Engineer: The target is a histidine phosphatase family protein from Agrobacterium.

Target sequence: MTTRNLLMLLLASISGTGAIGAAEQVRKDDHVIVFIRHGEKPANGLGQLSCRGLNRSLALPAVLTRLFGKPDRIIAPDPSRQKEDDGKSYAYVRPLATIEPTAIANGLPVETSIGYEDVKELVTALDPTEHPDRVTLVAWEHKKLVKVARALMETEGGDPDDIPKSSGDDFDSLYVLDFPGNGEKPQFKHITQGLSALPDTCP

Starting minibinder sequence: MKFEKELERLEELLKAMQATVESGHIPDLEKFEEALNEFKELTEKLAKDPDFKKLAKELSIEQVRLKRRFLVIRKEQEAEERRRQ

This is the structural model for those sequences.
Amino acid sequence: MTTRNLLMLLLASISGTGAIGAAEQVRKDDHVIVFIRHGEKPANGLGQLSCRGLNRSLALPAVLTRLFGKPDRIIAPDPSRQKEDDGKSYAYVRPLATIEPTAIANGLPVETSIGYEDVKELVTALDPTEHPDRVTLVAWEHKKLVKVARALMETEGGDPDDIPKSSGDDFDSLYVLDFPGNGEKPQFKHITQGLSALPDTCP
Amino acid sequence: MKFEKELERLEELLKAMQATVESGHIPDLEKFEEALNEFKELTEKLAKDPDFKKLAKELSIEQVRLKRRFLVIRKEQEAEERRRQ
């Protein structure tokens, strides 16, 4: 059998995977990854939240529980890794601060071993085939979370172009990746927190 | 023919794993996991050759999808076993 003939047989096998099957049990256990941009920052950055950002952080537990139930894992970047804000570098606490009330409300630790720039490490840590978790929450910097989400989509045959760039002014989006338990292609959903009317005053 | 044995083995593994997950029951979970790992290793071997990169990418995607199906089925089979005890 020639190499070309083997290639055609393998490609035919791949193309036929969705045609027949006992898909009911496989379809019932989706793996969901929710990407959440950090909350609003003060004018001088400081690696921190503004008061509006803190109000968002405190409102997130109710929103995320309503939308996704109890999470299994919560991930934020390593706060000891510094990030530049307007020419000065600070400990990057902002994403952790954004998700910490949600972690506390759910009695879960926040995993913080990965720096905000470490896209490949985060993609590996979120691999749906390494963790049987149902719901993972990821609080992150907006440009890097898009890169990570796109890489995860592509790994399982999804279209990375389904995931739009994140605007610098958008703090209300949730980027949701759904990996079906039946092995079908992952799906992307762009939904909102619904927290656009937060006060600027501190809680 | 380059990679003839590897391609034949990949086809054999793929068909067997697909048929098993379609049934919704995996009789030997350890053996299935070994098949997933062998499939991955062979796919990575192909990926090193530029002429086989596109095929290796498609096979890698299928391996990842099969692994997710395996984890779901294993979880259900382990839960059912606990209910019988």
């Amino acid at each position: 059998m020639t190499t070309r003939n083997l290639l055609m047989l393998l490609l035919a096998s791949i193309s036929g995977t969705g045609a027949i099957g006992a898909a009911e049990q496989v379809r019932k256990d989706d793996h969901v990854i929710v990407f959440i941009r950090h909350g609003e920052k003060p004018a001088n950055g400081l690696g921190q939240l503004s008061c509006r950002g803190l109000n968002r952080s405190l409102a997130l537990p109710a929103v995320l529980t309503r939308l996704f139930g109890k999470p299994d894992r919560i991930i934020a970047p390593d706060p000891s890794r510094q990030k530049e804000d307007d020419g000065k570098s600070y400990a990057y606490v902002r994403p952790l601060a954004t998700i910490e009330p949600t972690a506390i409300a759910n009695g879960l630790p926040v995993e913080t071993s990965i720096g905000y720039e470490d896209v490949k490490e985060l993609v590996t840590a979120l691999d749906p085939t390494e963790h049987p978790d149902r719901v993972t929450l990821v609080a992150w910097e907006h440009k890097k979370l898009v890169k990570v989400a796109r890489a995860l989509m592509e790994t399982e045959g999804g279209d990375p172009d389904d995931i739009p760039k994140s605007s610098g002014d958008d703090f209300d989006s949730l980027y949701v990746l759904d990996f079906p338990g039946n092995g079908e292609k992952p799906q992307f959903k762009h939904i909102t927190q619904g927290l656009s009317a937060l006060p600027d005053t501190c809680p | 023919m380059k990679f003839e044995k590897e391609l034949e083995r990949l086809e054999e593994l793929l068909k067997a794993m697909q048929a098993t997950v379609e049934s919704g029951h995996i009789p030997d979970l350890e053996k299935f996991e070994e098949a997933l790992n062998e499939f991955k290793e062979l796919t990575e071997k192909l990926a090193k050759d530029p002429d086989f990169k596109k095929l290796a990418k498609e096979l890698s995607i299928e391996q990842v999808r099969l692994k997710r199906r395996f984890l779901v089925i294993r979880k259900e089979q382990e839960a059912e076993e606990r209910r019988r005890q």

Analyst: Every structure and every effect on binding here comes from computation, not experiment.

Engineer: The first variant gives the binder aspartate in place of Glu8 and tyrosine in place of Arg65. Gain, loss, or wash?

Analyst: A predicted loss, so the starting design remains our reference. There, Glu8 rests against target Leu6, while Arg65 meets target Gly183 and the similarly charged Lys185. The variant cannot be placed reliably on the target, so contacts can't explain the loss, and neither mutation can be blamed alone.

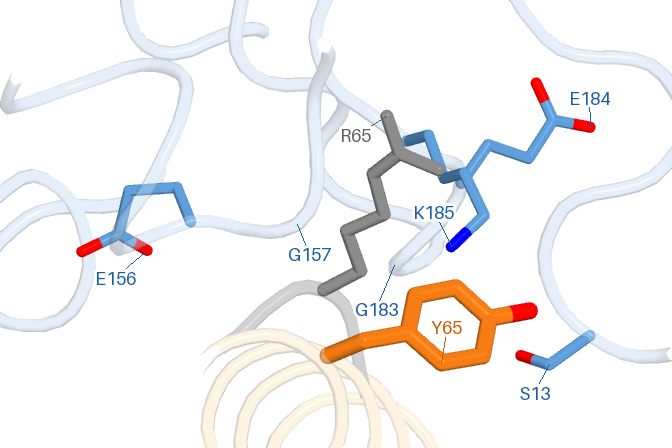
Tyrosine (orange) in place of binder Arg65 (gray), with target residues including Gly183 and Lys185 in blue. Dashes in these pictures mark polar contacts in a single prediction; some don't hold up in repeat predictions, and the text doesn't count them.

Engineer: Does binding survive tryptophan in place of Glu8 and lysine in place of Leu59 intact?

Analyst: No, it is predicted to weaken. In the reference, Glu8 touches target Leu6 and Leu59 touches target Ile14. A charge beside that greasy isoleucine could be costly, as could tryptophan's bulk, but the variant's placement is too uncertain to tell. Both mutations are dropped.

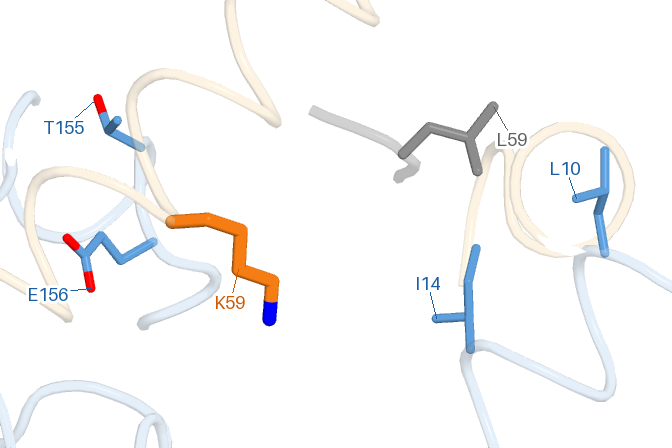
Lysine in place of binder Leu59, overlaid on the reference pose, with target Leu10 and Ile14.

Engineer: Do histidine in place of Gln18 and methionine in place of Leu59 hurt binding?

Analyst: No, predicted binding is essentially unchanged, and the reference stands. Gln18 hydrogen-bonds to the target's Ser13 backbone and touches its Thr17. In the variant the binder shifts, bringing histidine to target Ile14 and methionine to target Leu7 and Leu11, apparently an even trade.

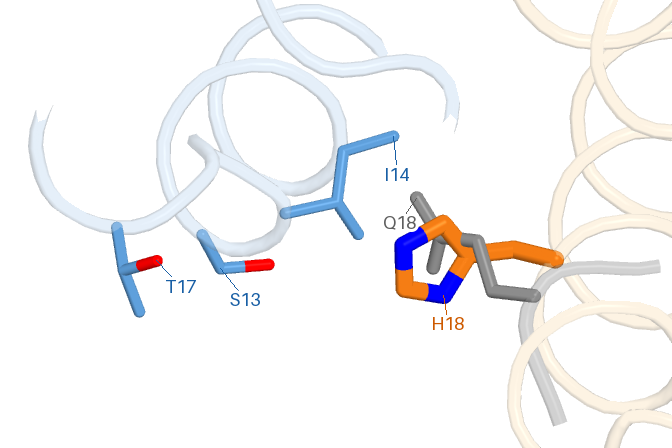
Histidine in place of binder Gln18, with target Ser13, Ile14 and Thr17.

Engineer: Does proline in place of Glu11 improve binding, or is it a liability?

Analyst: It improves predicted binding, and this variant becomes the reference. Glu11, in the binder's first helix, lies against target Leu9 and Leu10; proline keeps only the latter. Removing a charge beside leucines may help, but proline usually strains a helix and some contacts elsewhere disappear, so the cause is unclear.

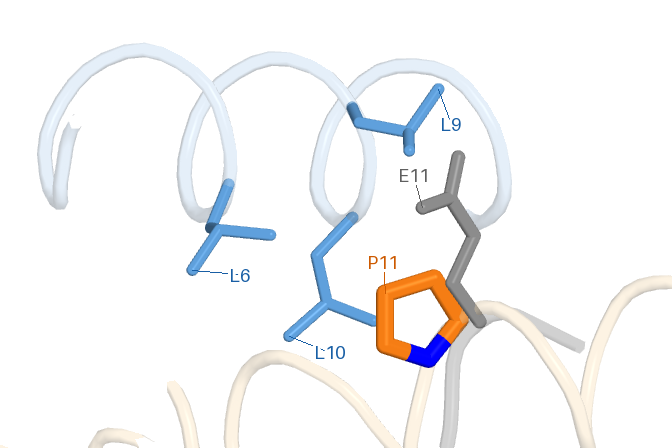
Proline in place of binder Glu11, with target Leu6, Leu9 and Leu10.

Engineer: Quick check on arginine in place of both Gln18 and Val64: gain, loss, or wash?

Analyst: A large predicted gain, and both mutations enter the reference. Arg18 keeps the hydrogen bond to the target's Ser13 backbone and adds one to its Thr17. On the binder's third helix, Val64 simply rests against target Thr129 and Glu156. Arg64 preserves those contacts, reaches target Thr155, and forms salt bridges with target Asp127 and Glu156. A long, positive side chain plausibly suits that acidic patch, though this variant doesn't separate the two arginines.

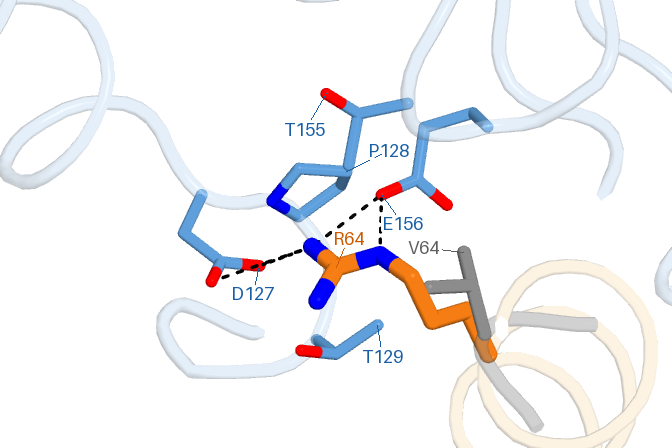
Arginine in place of binder Val64, with target Asp127, Thr129, Thr155 and Glu156.

Engineer: Does binding hold up with methionine in place of Glu62?

Analyst: Yes, it is predicted to stay about level, so the reference keeps Glu62. The glutamate touches target Ile14, whereas methionine finds no lasting partner. Binder Arg64 and Arg68 gain hydrogen bonds to the target's backbone, perhaps offsetting contacts lost around the first helix.

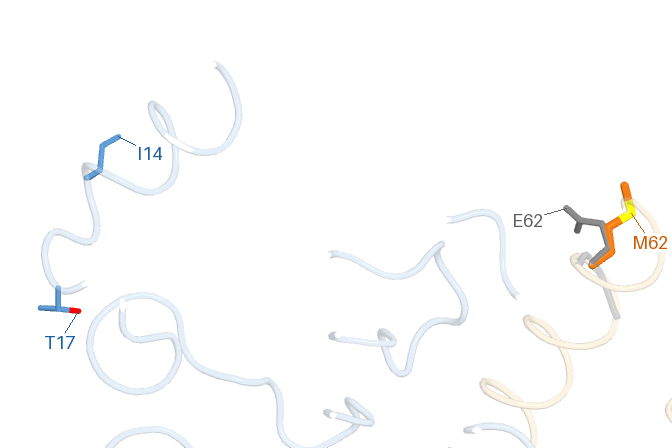
Methionine in place of binder Glu62, with target Ile14 and Thr17.

Engineer: Does putting glutamate back in place of Pro11 hurt?

Analyst: No, computed binding hardly moves, and Pro11 stays. Proline touches target Leu10, while the restored glutamate lies against target Leu6 and Leu7. Proline's earlier advantage thus seems to depend on context, since it doesn't show once Arg18 and Arg64 are present.

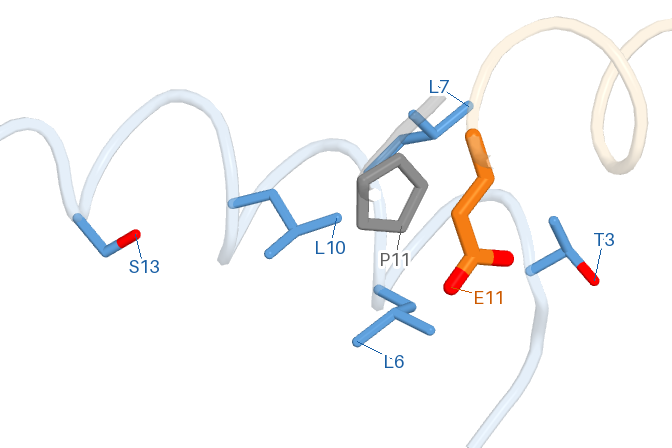
Glutamate in place of binder Pro11, with target Leu6, Leu7 and Leu10.

Engineer: Is glutamine in place of Arg65 an improvement or a liability?

Analyst: Neither; it is predicted to be neutral and isn't kept. Glutamine retains arginine's contact with target Gly183 and adds a hydrogen bond to the target's Glu156 backbone, while the binder loses contacts with target Ser13 and Ile14. The positive charge at position 65 appears dispensable.

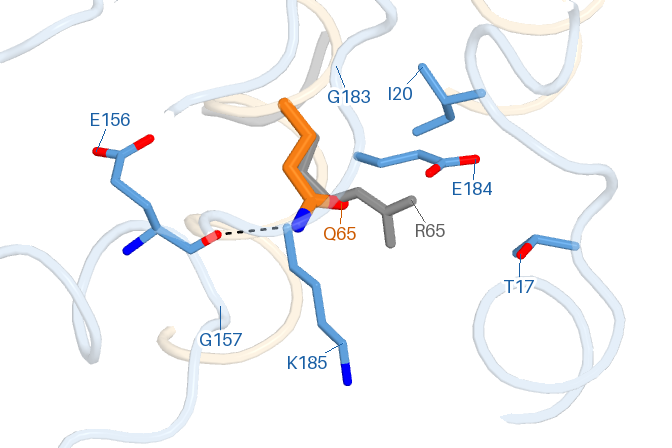
Glutamine in place of binder Arg65, with target Glu156, Gly183 and Lys185.

Engineer: Glutamate in place of Leu14: gain, loss, or wash?

Analyst: A predicted wash, leaving the reference alone. Binder Leu14 leans on target Ser13 from the first helix, and glutamate makes no consistent contact. That suggests the leucine's contact contributes little.

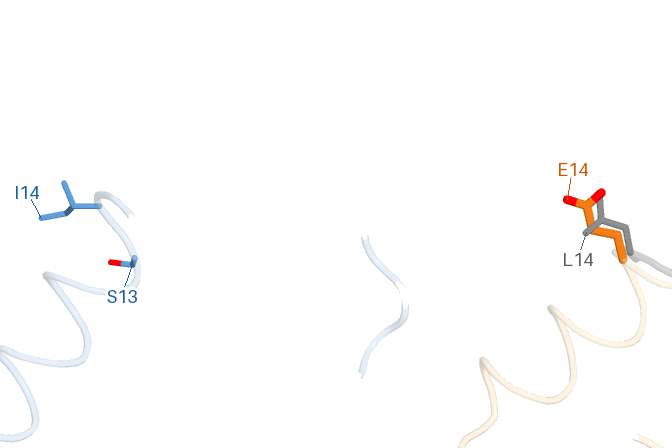
Glutamate in place of binder Leu14, with target Ser13 and Ile14.

Engineer: Does binding survive arginine in place of Lys75?

Analyst: Yes, it is modelled as intact but no better, so Lys75 stays. Lysine, late in the third helix, only grazes target Pro132. Arginine hydrogen-bonds to that residue's backbone and forms a salt bridge with target Asp29, but also presses against target Arg134. Repulsion between the positive charges may cancel the benefit.

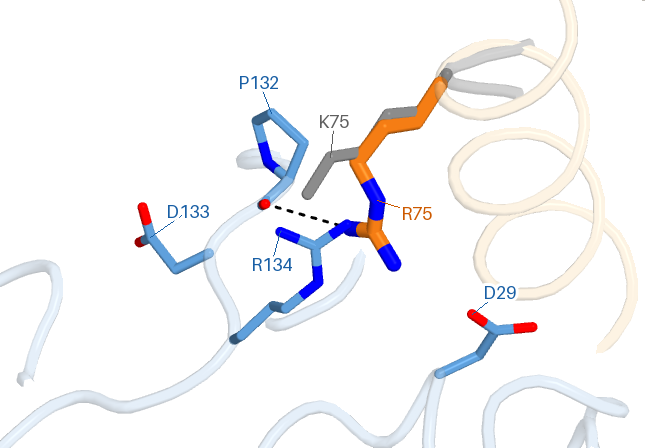
Arginine in place of binder Lys75, with target Asp29, Pro132 and Arg134.

Engineer: Does the binder suffer with phenylalanine in place of its Leu7 and leucine in place of Arg68?

Analyst: Yes, predicted binding weakens, and both are dropped. Arg68 forms a salt bridge with target Glu156, hydrogen-bonds to the target's Glu184 backbone, and lies against its Pro128 and Phe179. Leucine touches only target Pro128 and Thr129. Binder position 7, meanwhile, trades target Leu6 for target Arg4 and Leu7. Losing arginine's reach and charge is a plausible cause, but the phenylalanine could contribute too.

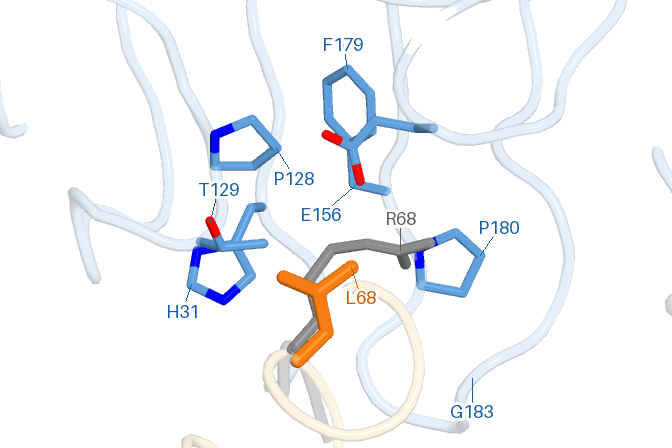
Leucine in place of binder Arg68, with target Pro128, Thr129, Glu156 and Phe179.

Engineer: Do tyrosine in place of Phe3 and methionine in place of the binder's Leu10 improve binding, or are they liabilities?

Analyst: Neither; the prediction is neutral and the reference holds. Position 3, in the binder's opening loop, has no persistent contact with either ring. Binder Leu10 sits against the target's own Leu10, which methionine merely brushes, apparently at little cost.

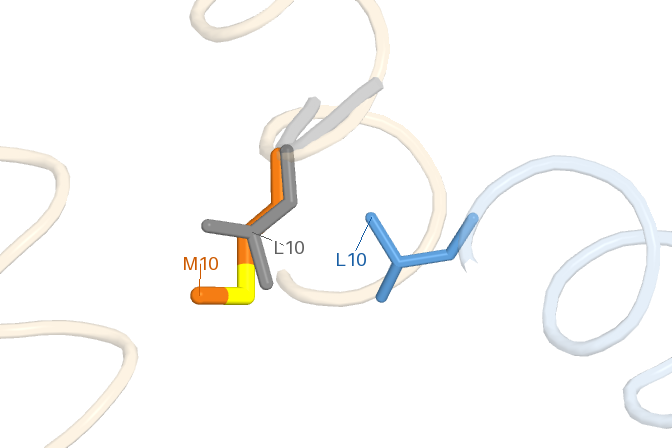
Methionine in place of binder Leu10, with target Leu10.

Engineer: Quick check on lysine in place of both Glu4 and Leu71: gain, loss, or wash?

Analyst: A predicted loss, so neither is kept. Glu4 only skims target Met1 and Leu6, and Lys4 has no stable contact. Leu71 rests on target Thr129, whereas Lys71 scarcely reaches that loop, and binder Lys67 loses its hydrogen bond to the Thr129 backbone. A nonpolar side chain at 71 may seat the third helix better, although that mutation isn't isolated.

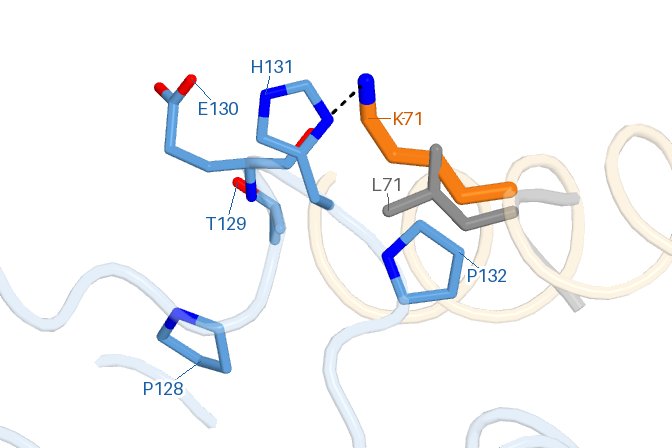
Lysine in place of binder Leu71, with target Thr129, Glu130 and His131.

Engineer: Does binding stay intact with aspartate in place of Glu8 by itself?

Analyst: Yes, predicted binding is about the same, and Glu8 remains. The shorter aspartate gives up target Leu6 and just grazes target Thr3. The binder shifts and its first helix finds other partners, suggesting that this helix has no strongly preferred fit.

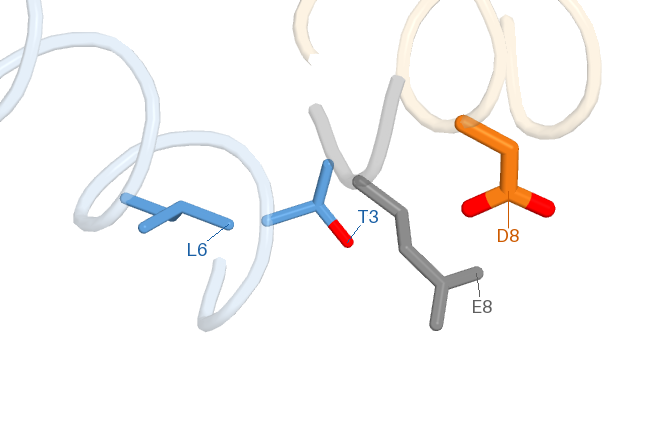
Aspartate in place of binder Glu8, with target Thr3 and Leu6.

Engineer: Does valine in place of Arg18 hurt binding?

Analyst: No, it is essentially unchanged in the prediction, and the reference keeps Arg18. Valine cannot make arginine's hydrogen bonds to target Ser13 and Thr17, and touches target Ile14 in a shifted pose. Since those bonds seem expendable, Arg64 probably supplies most of the gain seen when the two arginines arrive together.

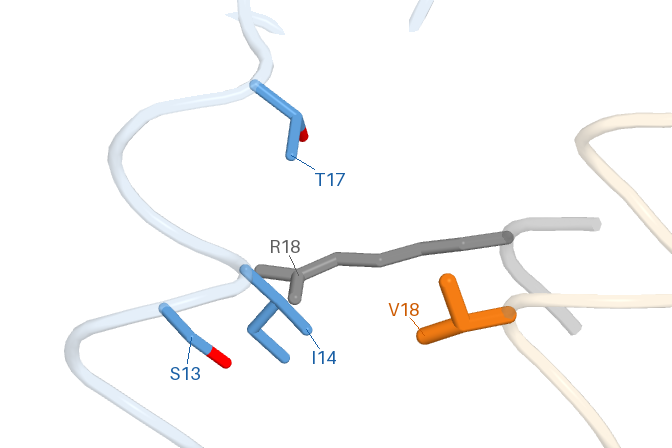
Valine in place of binder Arg18, with target Ser13, Ile14 and Thr17.

Engineer: Are leucine in place of Lys2 and glutamine in place of Glu4 an improvement or a liability?

Analyst: Neither; computed binding is level, so they aren't carried forward. Before and after, binder position 2 only brushes target Thr3, and position 4 target Leu6. Such glancing contacts probably leave side-chain chemistry little influence.

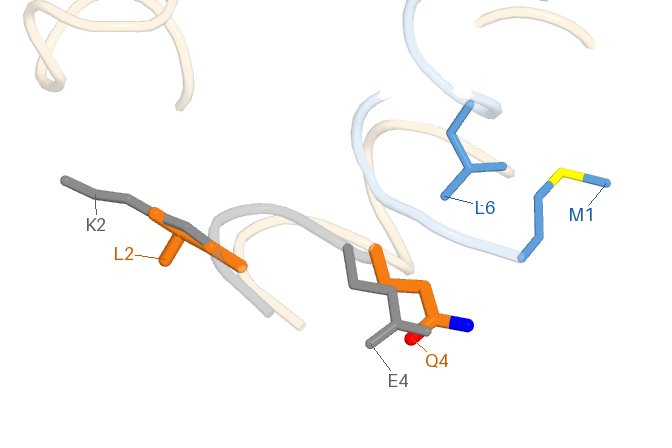
Leucine in place of binder Lys2 and glutamine in place of Glu4, with target Met1 and Leu6.

Engineer: Tyrosine in place of Arg65 on its own: gain, loss, or wash?

Analyst: A predicted gain, making this the reference. Arginine touches only target Gly183. Tyrosine lies along target Gly181, Asn182 and Gly183, hydrogen-bonding to the glycines' backbone. Glycine leaves the backbone exposed, which may suit a flat ring with a hydroxyl better than flexible arginine or glutamine. The binder also shifts: its Lys57 bonds to the target's Glu154 backbone and its Arg69 meets target Asp29, while contacts with target Thr3 and Leu6 fall away. The first variant includes this tyrosine and fares worse, but with Asp8 and on the starting sequence, so context appears to matter.

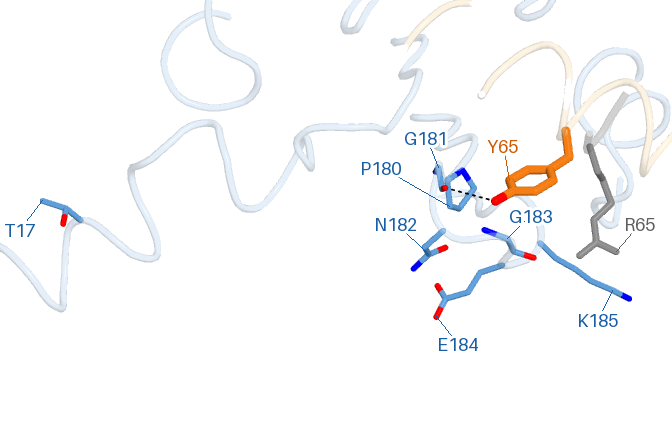
Tyrosine in place of binder Arg65, with target Gly181, Asn182 and Gly183.

Engineer: Does binding survive isoleucine in place of Tyr65 and lysine in place of Glu76 intact?

Analyst: No, it is predicted to weaken, and the reference stands. Isoleucine touches only target Gly183 and loses tyrosine's hydrogen bonds. Lys76 turns a like-charge pairing with target Asp29 into a salt bridge, but the pose shifts and binder Arg69 loses its own bridge to that aspartate. Losing the ring, displacing Arg69, or both could be responsible.

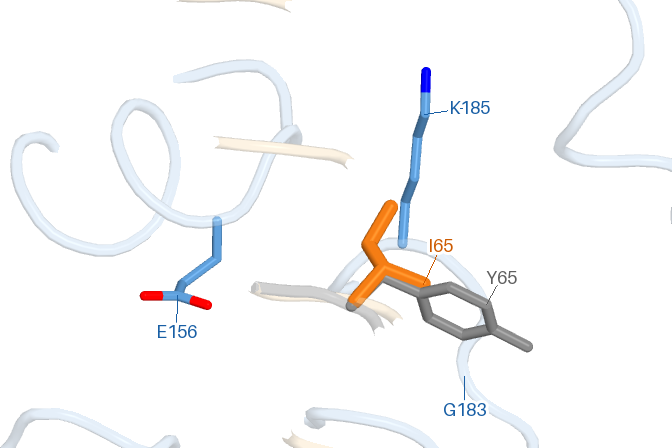
Isoleucine in place of binder Tyr65, the reference overlaid on the new pose, with target Glu156, Gly183 and Lys185.

Engineer: Which design is best overall?

Analyst: The current reference, with proline in place of Glu11, arginine in place of both Gln18 and Val64, and tyrosine in place of Arg65. Its predicted binding is far better than the starting design's, and its interface is modelled with confidence.

Final sequence: MKFEKELERLPELLKAMRATVESGHIPDLEKFEEALNEFKELTEKLAKDPDFKKLAKELSIEQRYLKRRFLVIRKEQEAEERRRQ

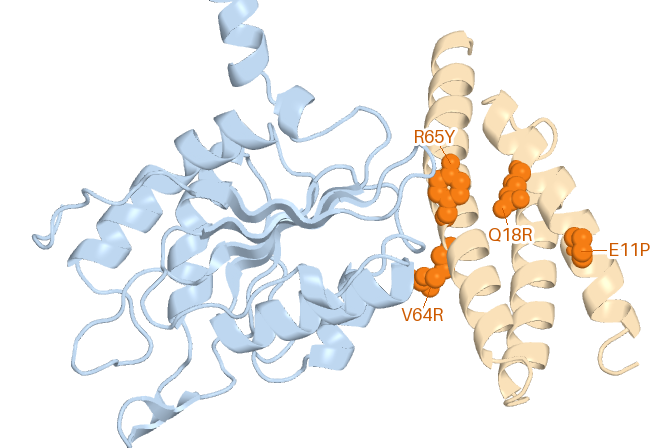
The final complex, with the target pale blue, the binder pale orange, and side chains that differ from the start as orange spheres.

Engineer: So what does this target want from a binder?

Analyst: The predictions favor an interface carried by the binder's third helix, set against target Glu156 and the loops around target Thr129 and Gly183. They favor arginine at binder position 64, bridging target Asp127 and Glu156, and tyrosine at 65, lying along the glycine-rich loop. Arginine at 68 and nonpolar leucine at 71 look worth keeping, though their evidence, like that for 64, comes from paired mutations. Binder Lys57, Ile61, Lys67 and Arg69 add contacts that no variant tests directly. The first helix tolerates many mutations and has no steady contact in the final model.

The predictions lean against aliphatic replacements at 65 or 68 and lysine at 71. They also show no reward for a new salt bridge that comes with a like-charge neighbor or the loss of an existing bridge.